# Mutating an antibody Fv against an archaeal YbhB/YbcL family Raf kinase inhibitor-like protein

Target sequence: MKLEAPDLADKSGFMKKEYTVDGADVSPELTWSDVPAGTKSFALWVHDPDAPDPKKPLRDWKHWIIVNIPATARKIPKGGTIGEEIPNDGGGKEYGGPSPPIGVHRYFFKLYALNVDKLAGVTKDTFMKKVEPYKIAEAEIMAKYGRK

Starting heavy (HC) and light (LC) chains, each numbered sequentially: VH: EVKLHQSGAELVNPGASVKISCKAPGYTFRRFINEWVKQRPGHGLEWIGEIQPFWGYPNYNEKFKDKATFTADTSSNTAYMQLSSLTSDDSAVYYCAKYKKKYWGQGTTVTVSS VL: DIELTQSPSSMYASLGERVTITCKASQDLGNGVNWFQQKPGKSPKTLIYHGDALMDGVPSRFSGSGSGQDYSLIISSLEFEDMGIYYCLQNKSYRKTFGGGTKLELK

Here is the predicted structure of the unmutated complex.
Amino acid sequence: MKLEAPDLADKSGFMKKEYTVDGADVSPELTWSDVPAGTKSFALWVHDPDAPDPKKPLRDWKHWIIVNIPATARKIPKGGTIGEEIPNDGGGKEYGGPSPPIGVHRYFFKLYALNVDKLAGVTKDTFMKKVEPYKIAEAEIMAKYGRK
Amino acid sequence: EVKLHQSGAELVNPGASVKISCKAPGYTFRRFINEWVKQRPGHGLEWIGEIQPFWGYPNYNEKFKDKATFTADTSSNTAYMQLSSLTSDDSAVYYCAKYKKKYWGQGTTVTVSS
Amino acid sequence: DIELTQSPSSMYASLGERVTITCKASQDLGNGVNWFQQKPGKSPKTLIYHGDALMDGVPSRFSGSGSGQDYSLIISSLEFEDMGIYYCLQNKSYRKTFGGGTKLELK
């Protein structure tokens, strides 16, 4: 399975300001392909393991969490959503762009193909526990961002 | 329109301190850096600085680092700016803001009496 | 610090006129400036943010242009509600700075 976000980052792998709190703070377009047979849904999350300081990380910050993406879906449009967004560390359900307080952080966009059509009762803290039993593939993109 | 709600106008004596509050919706408060802006009549806008509300990391404009102190309380979704040792130059409207989503407070007028 | 010089400091314009306000930076900004409108007695309002996107609910007659050190806010056809003061802001440096403002008044 392959996940792409062709406009997310510049040539050096740094996230464009448009997708961060320093710009429009809009979600990037995501597309995926090479989906395994038996896929019944997808789950996505966007997370930063480097918060607040990559030299002394204390928290894996959840920026966006989506479950129950339809098996037929191959794209999330820029600024759009599909599936069921759930509350993240920003306090709402919507995409929250990078706002690293110290240094340059890594922002992972990770898509999971699942062999179940729906997950119930998923929270930001149970996401991987709920996804893992049904995961049949995964794909990942990483972009860096620092506010300096 | 998402509204940032600031505390009311203050009339204070020279040399005193004042603390201005800025309350935001919970999803806005934790997600966005809180910024503070000063506007004196006829002087335009000045960036005072910012605070990361969850982590509590302030960043001050050097001009204001001995004047302003930022704090944030995530349990009440409220950011604060304290202004100390007030003089007539501190008489202004003070805004809290998050620039990209039109998140501005209504402003707090501080008047330093003679 | 990055200094922003706005021109003109004030101007008069007629309804329907094309208005251009400039913002000159002391160094290359790379990715533009933010533009704000402030009407008398009101909070500032963001018109255009870094990354050159028009804020939701801002009329399409507003646009930003420019690169390097030279940026402009354009109002294609001035309307009565466009009177006020316009500010640019740079976000390239961690320490943000505003331009001095441009007061736009109806002729």
């Amino acid at each position: 399975m392959k996940l792409e976000a062709p406009d997310l980052a510049d040539k050096s792998g740094f996230m464009k300001k448009e997708y961060t709190v320093d710009g429009a703070d809009v979600s990037p377009e995501l597309t995926w392909s090479d989906v395994p047979a038996g896929t019944k849904s997808f789950a996505l999350w966007v997370h930063d393991p480097d918060a607040p300081d990559p030299k002394k990380p204390l928290r894996d910050w959840k920026h966006w969490i989506i479950v129950n993406i339809p098996a037929t879906a191959r794209k999330i449009p820029k600024g759009g959503t599909i599936g069921e967004e759930i509350p993240n560390d920003g306090g709402g359900k919507e995409y929250g762009g990078p706002s690293p307080p110290i240094g340059v952080h890594r922002y992972f966009f990770k898509l999971y193909a699942l062999n179940v059509d729906k997950l119930a009762g998923v929270t930001k803290d149970t996401f991987m526990k709920k996804v893992e039993p049904y995961k049949i593939a995964e794909a990942e993109i990483m972009a860096k961002y620092g506010r300096k | 329109e998402v509204k940032l709600h600031q505390s009311g106008a203050e009339l204070v004596n020279p040399g005193a301190s004042v603390k201005i509050s800025c309350k935001a919706p919970g999803y806005t408060f934790r997600r966005f850096i809180n910024e503070w802006v000063k506007q004196r009549p006829g002087h335009g806008l000045e960036w005072i600085g910012e605070i990361q509300p969850f982590w509590g990391y302030p960043n001050y404009n050097e001009k204001f680092k001995d004047k302003a102190t930022f704090t944030a309380d995530t349990s009440s979704n409220t950011a604060y700016m304290q202004l100390s040792s007030l003089t007539s130059d501190d008489s202004a409207v003070y805004y809290c803001a998050k620039y990209k989503k039109k998140y501005w407070g209504q402003g707090t007028t501080v008047t330093v009496s003679s | 610090d990055i200094e922003l010089t706005q021109s003109p400091s004030s101007m008069y314009a007629s309804l329907g006129e094309r208005v251009t306000i400039t913002c000159k930076a002391s160094q290359d900004l790379g990715n533009g400036v933010n533009w704000f409108q402030q009407k008398p007695g009101k909070s500032p309002k963001t018109l255009i943010y870094h990354g050159d996107a028009l804020m939701d609910g801002v009329p399409s007659r507003f646009s930003g242009s420019g690169s390097g050190q030279d940026y402009s806010l354009i109002i294609s056809s001035l309307e009565f509600e466009d009177m006020g003061i316009y500010y640019c802001l740079q976000n390239k440096s961690y320490r943000k700075t505003f331009g001095g403002g441009t007061k736009l008044e109806l002729k």

Every structure and effect described here was predicted computationally, and nothing was measured in the laboratory.

## 1. LC Y94L

LC Tyr94, in CDR-L3, packed against target Arg147. Its replacement was predicted to be beneficial, and the variant became the parent sequence for subsequent mutations. Leu94 rested against target Lys148 instead, suggesting that a smaller aliphatic group suited the hydrocarbon portion of that side chain.

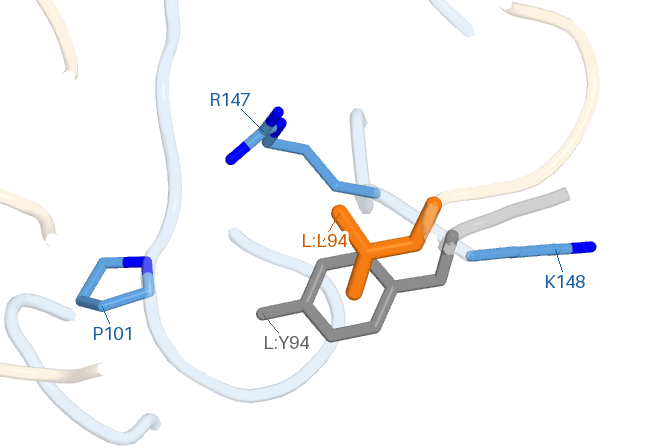
LC Y94L, with the old side chain in gray, the new one in orange, and target Pro101, Arg147 and Lys148 in blue. These views use one predicted model apiece and draw its polar contacts as dashes; the description keeps to bonds found in a majority of the models.

## 2. LC N31E

In CDR-L1, LC Asn31 only grazed target Lys17. Glutamate was predicted to be neutral and was not retained. It packed against Lys17 but formed no salt bridge, which may explain why the complementary charge brought no gain.

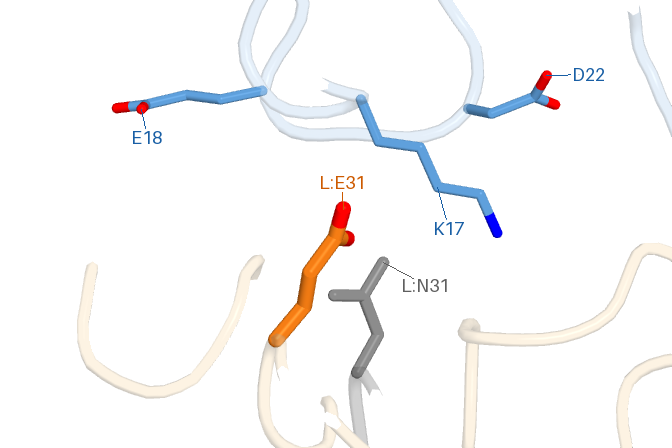
LC N31E near target Lys17, Glu18 and Asp22.

## 3. HC R31N + E50I

HC Arg31 (CDR-H1) formed salt bridges with target Asp25 and Glu94, as HC Glu50 (CDR-H2) did with target Arg147. The pair was predicted to be severely damaging and was discarded. No reliable binding pose emerged. Losing charge pairs at two sites was a plausible cause, but their contributions could not be separated.

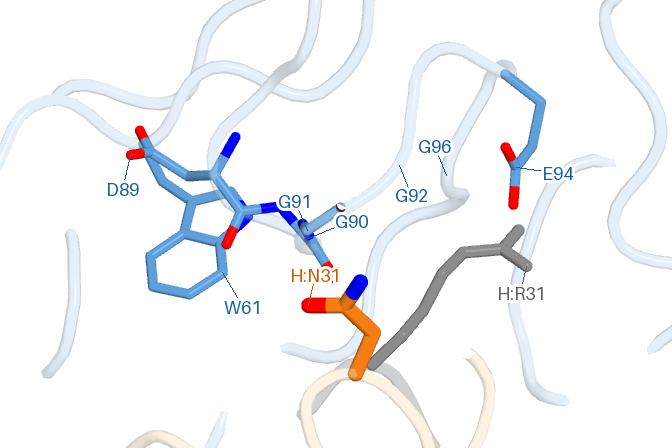
HC R31N, superimposed on the parent pose, near target Gly90, Glu94 and Gly96.

## 4. HC W55I + LC N31Q

HC Trp55, in CDR-H2, lay against target Ala51, Pro52, Arg59, Trp61 and Pro101, while LC Asn31 brushed target Lys17. The prediction was strongly deleterious, so the parent sequence stood. The antibody could not be placed with confidence. Isoleucine probably could not cover the surface that the broad indole ring had, although LC N31Q may have contributed.

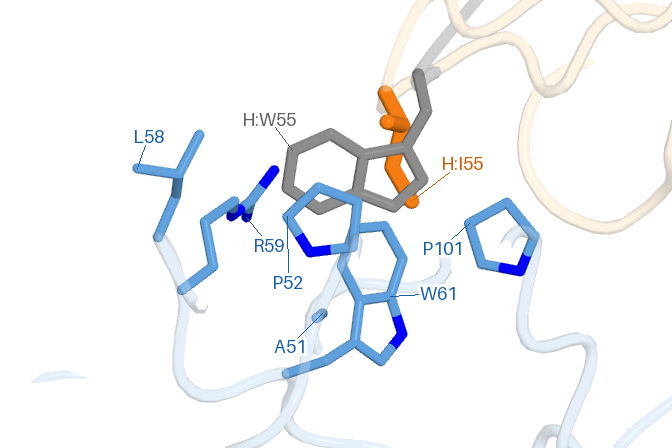
HC W55I among target Ala51, Pro52, Arg59, Trp61 and Pro101.

## 5. HC Y99R + LC K96W

Neither HC Tyr99 (CDR-H3) nor LC Lys96 (CDR-L3) packed consistently against the target, but the lysine sat near positively charged target Arg147. This combination was predicted to be advantageous and was carried forward.

HC Arg99 formed a salt bridge with target Asp22, despite itself approaching Arg147, and HC Lys100 gained one with target Asp25. LC Trp96 made no persistent contact. Better pairing with the acidic loop, removal of the lysine's repulsion, or both could account for the gain.

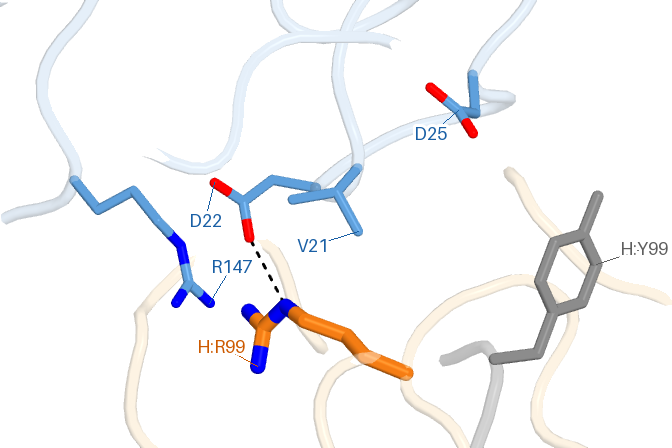
HC Y99R near target Val21, Asp22, Asp25 and Arg147.

## 6. HC R30A + F54G

HC Arg30 (CDR-H1) had no stable contact in this parent sequence, whereas HC Phe54 (CDR-H2) packed against target Trp61. Truncating both was predicted to be highly deleterious, and the variant was dropped. Neither replacement held a contact, and HC Arg31 lost its salt bridge to target Asp25. The missing aromatic packing was a likely contributor.

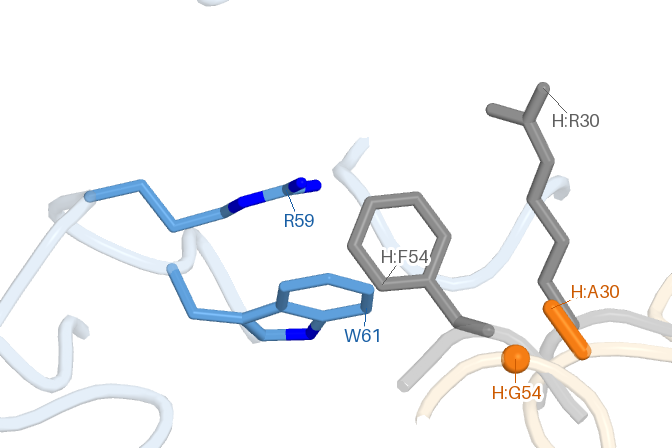
HC R30A + F54G beside target Arg59 and Trp61.

## 7. HC F54G + K100G

This variant removed the HC Phe54 ring from target Trp61 and the HC Lys100 side chain, in CDR-H3, from its salt bridge with target Asp25. It was predicted to be damaging and was not kept. HC Gly54 lost steady contact, and HC Gly100 only skimmed target Val21 and Gly23. Either loss could have mattered, as could the flexibility of glycine.

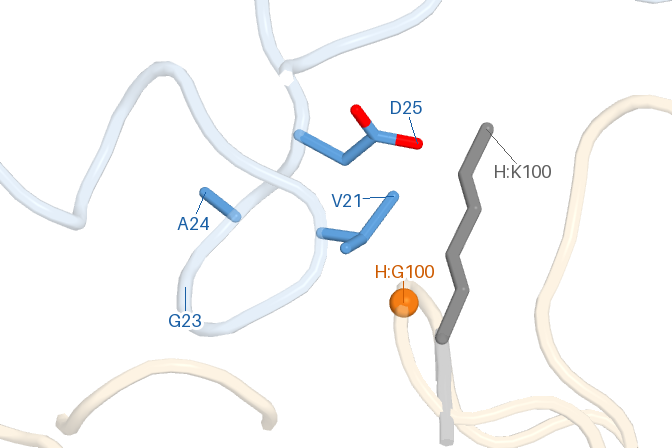
HC K100G near target Val21, Gly23, Ala24 and Asp25.

## 8. HC R31N + Q52H

HC Arg31 paired with target Asp25 and touched Gly90. HC Gln52, in CDR-H2, hydrogen-bonded to the backbone of target Ser99 and packed against Pro101. The mutations were predicted to be tolerated, but without a gain the parent sequence stayed.

Both polar interactions disappeared, while the Gly90 and Pro101 packing survived. New contacts from HC Ile33 to target Ser99 and HC Trp55 to target Leu58 may have compensated.

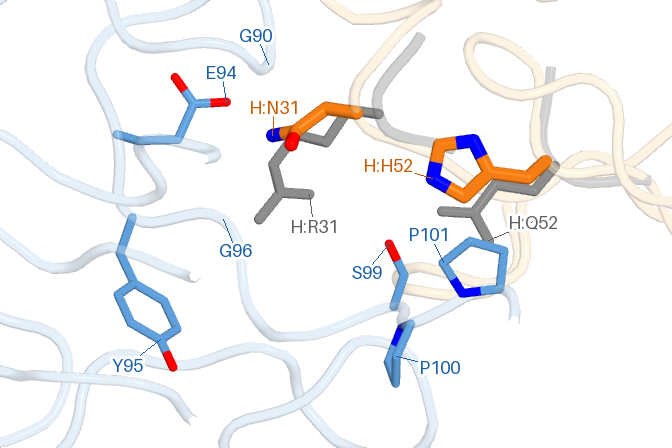
HC R31N + Q52H near target Gly90, Glu94, Ser99 and Pro101.

## 9. HC Q52L + F54R

Here the mutated residues were HC Gln52, which contacted target Ser99 and Pro101, and HC Phe54, which contacted target Trp61. A strongly deleterious prediction ruled the variant out, and no dependable pose was found. Histidine had been tolerated without the Ser99 hydrogen bond, so that loss alone seemed insufficient. Exchanging an aromatic ring for a positive charge near target Arg59 may have been more costly.

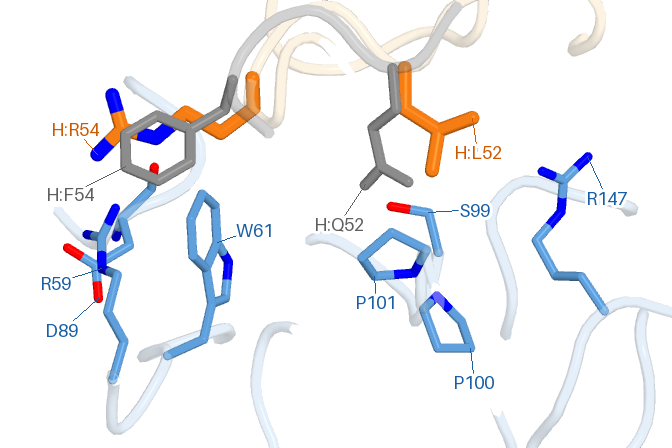
HC Q52L + F54R near target Arg59, Trp61, Ser99 and Pro101.

## 10. HC R31N + W55F

HC Arg31 engaged target Asp25 and Gly90, and HC Trp55 spanned the patch around target Trp61. Together, the mutations were predicted to be deleterious and were set aside. HC Asn31 kept only Gly90. HC Phe55 retained target Ala51, Pro52 and Trp61 but lost Arg59 and Pro101, suggesting that its ring was too small.

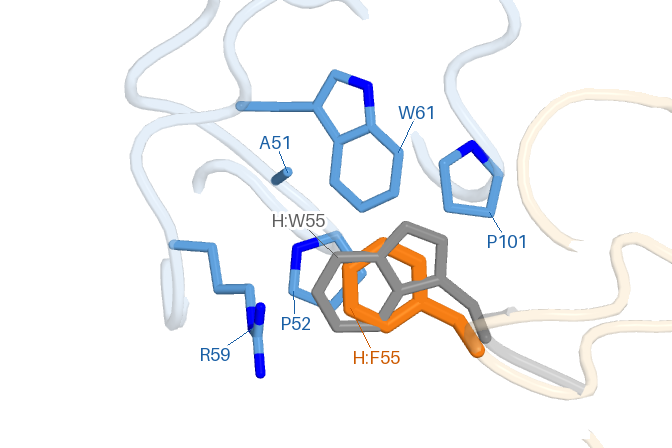
HC W55F against target Ala51, Pro52, Arg59, Trp61 and Pro101.

## 11. LC S93E + L94V

Within CDR-L3, LC Ser93 had no regular partner and LC Leu94 touched target Lys148. The variant was predicted to be beneficial and replaced the parent sequence. LC Val94 packed against both target Arg147 and Lys148, while LC Glu93 lightly touched target Lys17. Compact valine may have seated the loop better, and glutamate may have suited the basic surroundings, but neither was tested alone.

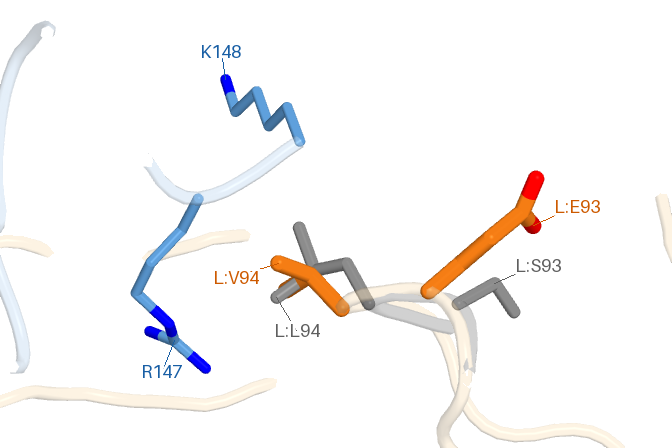
LC S93E + L94V beside target Arg147 and Lys148.

## 12. HC R31N + LC A53H

In the current parent sequence, HC Arg31 bridged to target Asp25 and Glu94 and also contacted Gly90 and the Tyr95 backbone. LC Ala53, in CDR-L2, had no consistent contact. Predicted to be advantageous, both mutations were adopted.

HC Asn31 retained only Gly90, but LC His53 reached target Ala24. LC His50 also gained packing against target Lys17, and LC Asn91 a hydrogen bond to the target Asp22 backbone. Closer LC engagement may have outweighed the lost salt bridges, although neither mutation could be credited separately.

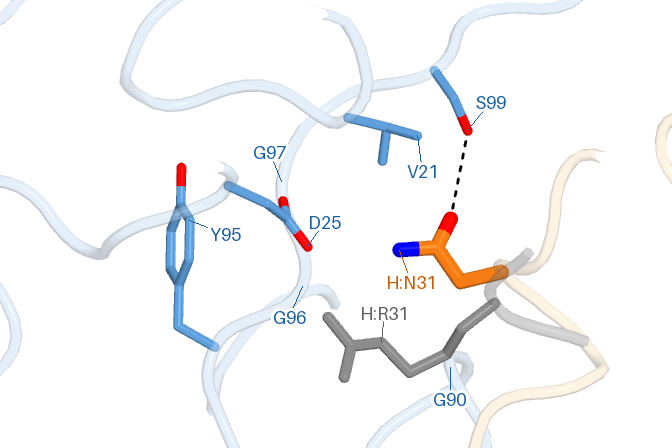
HC R31N near target Asp25, Gly90 and Tyr95.

## 13. HC T28N

HC Thr28, in CDR-H1, made only glancing contact with target Gly90 and Glu94. The predicted effect was neutral, leaving the parent sequence unchanged. Asn28 hydrogen-bonded to the target Gly90 backbone and packed against Gly90 and Gly91. These added contacts did not explain the absence of a gain.

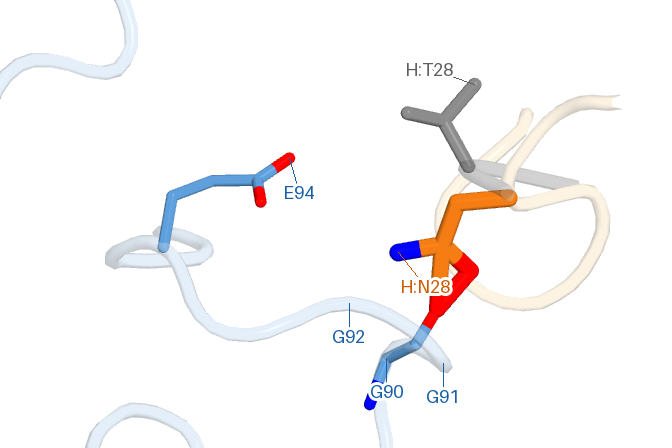
HC T28N beside target Gly90, Gly91, Gly92 and Glu94.

## 14. HC W55F

HC Trp55 still covered target Ala51, Pro52, Arg59, Trp61 and Pro101. On its own, phenylalanine was predicted to be damaging, and tryptophan was kept. Phe55 lost only Pro101, a contact also missing in variant 10, which suggested that the larger indole was needed to span the whole patch.

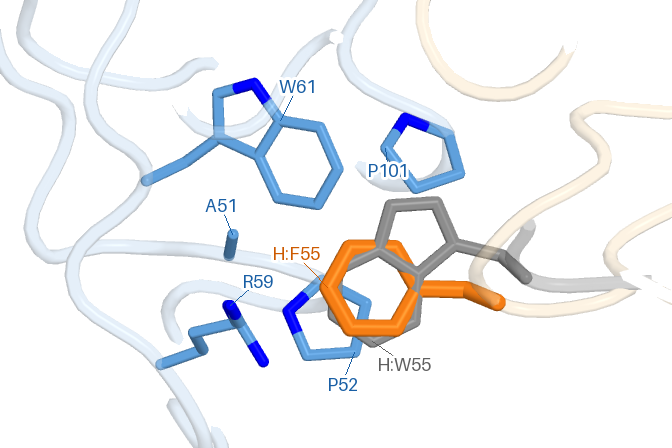
HC W55F among target Ala51, Pro52, Arg59, Trp61 and Pro101.

## 15. HC T28N + F54G

HC Thr28 grazed target Gly90 and Glu94, while HC Phe54 packed against target Arg59 and Trp61. This variant was predicted to be deleterious and was rejected. HC Asn28 made only faint contacts, and HC Gly54 held none. Because T28N alone had been neutral in the same parent sequence, loss of the ring was the likely cause.

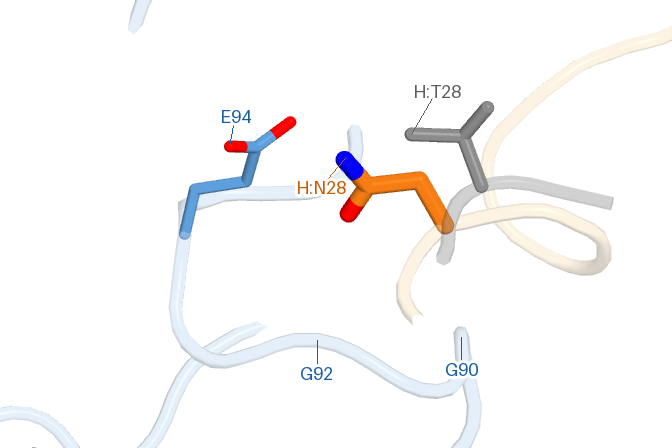
HC T28N near target Gly90, Gly92 and Glu94.

## The resulting design

Variant 12 was the best overall, with a confidently modelled interface and a large predicted improvement over the start. It carried HC R31N + Y99R and LC A53H + S93E + Y94V + K96W.

Final sequences: VH: EVKLHQSGAELVNPGASVKISCKAPGYTFRNFINEWVKQRPGHGLEWIGEIQPFWGYPNYNEKFKDKATFTADTSSNTAYMQLSSLTSDDSAVYYCAKRKKKYWGQGTTVTVSS VL: DIELTQSPSSMYASLGERVTITCKASQDLGNGVNWFQQKPGKSPKTLIYHGDHLMDGVPSRFSGSGSGQDYSLIISSLEFEDMGIYYCLQNKEVRWTFGGGTKLELK

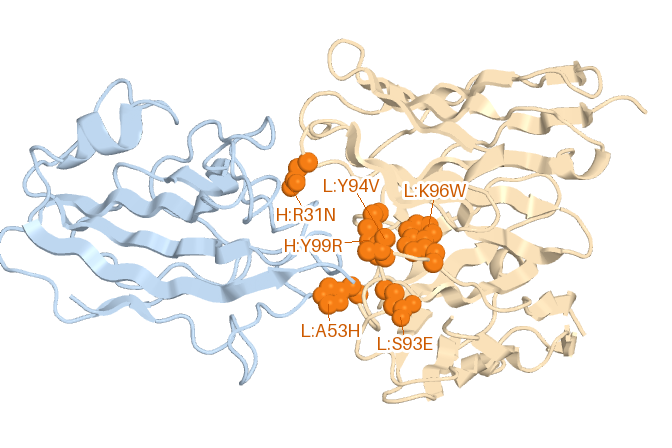
The final complex, with the target in pale blue, the antibody in pale orange and mutated side chains as orange spheres.

## What the predictions favored

The clearest preference was for aromatic bulk in CDR-H2: HC Trp55 across the patch from target Pro52 to Pro101, and HC Phe54 against target Arg59 and Trp61. Every variant that replaced either fared worse. HC Tyr57, never mutated, extended this packing to target Ile102.

The best design also matched charges, with HC Arg99 and Lys100 facing target Asp22 and Asp25, and HC Glu50 facing target Arg147, though none was tested singly. The LC contributed a small aliphatic residue at position 94 against target Arg147 and Lys148, histidines at 50 and 53 against target Ala24, and an uncharged residue at 96.

The predictions argued against shrinking the CDR-H2 rings and, less firmly, against removing the charges at HC 50 and 100. Contacts alone were an imperfect guide: the HC Arg31 salt bridges were dispensable in the final context, and extra contacts at HC 28 and LC 31 brought no predicted benefit.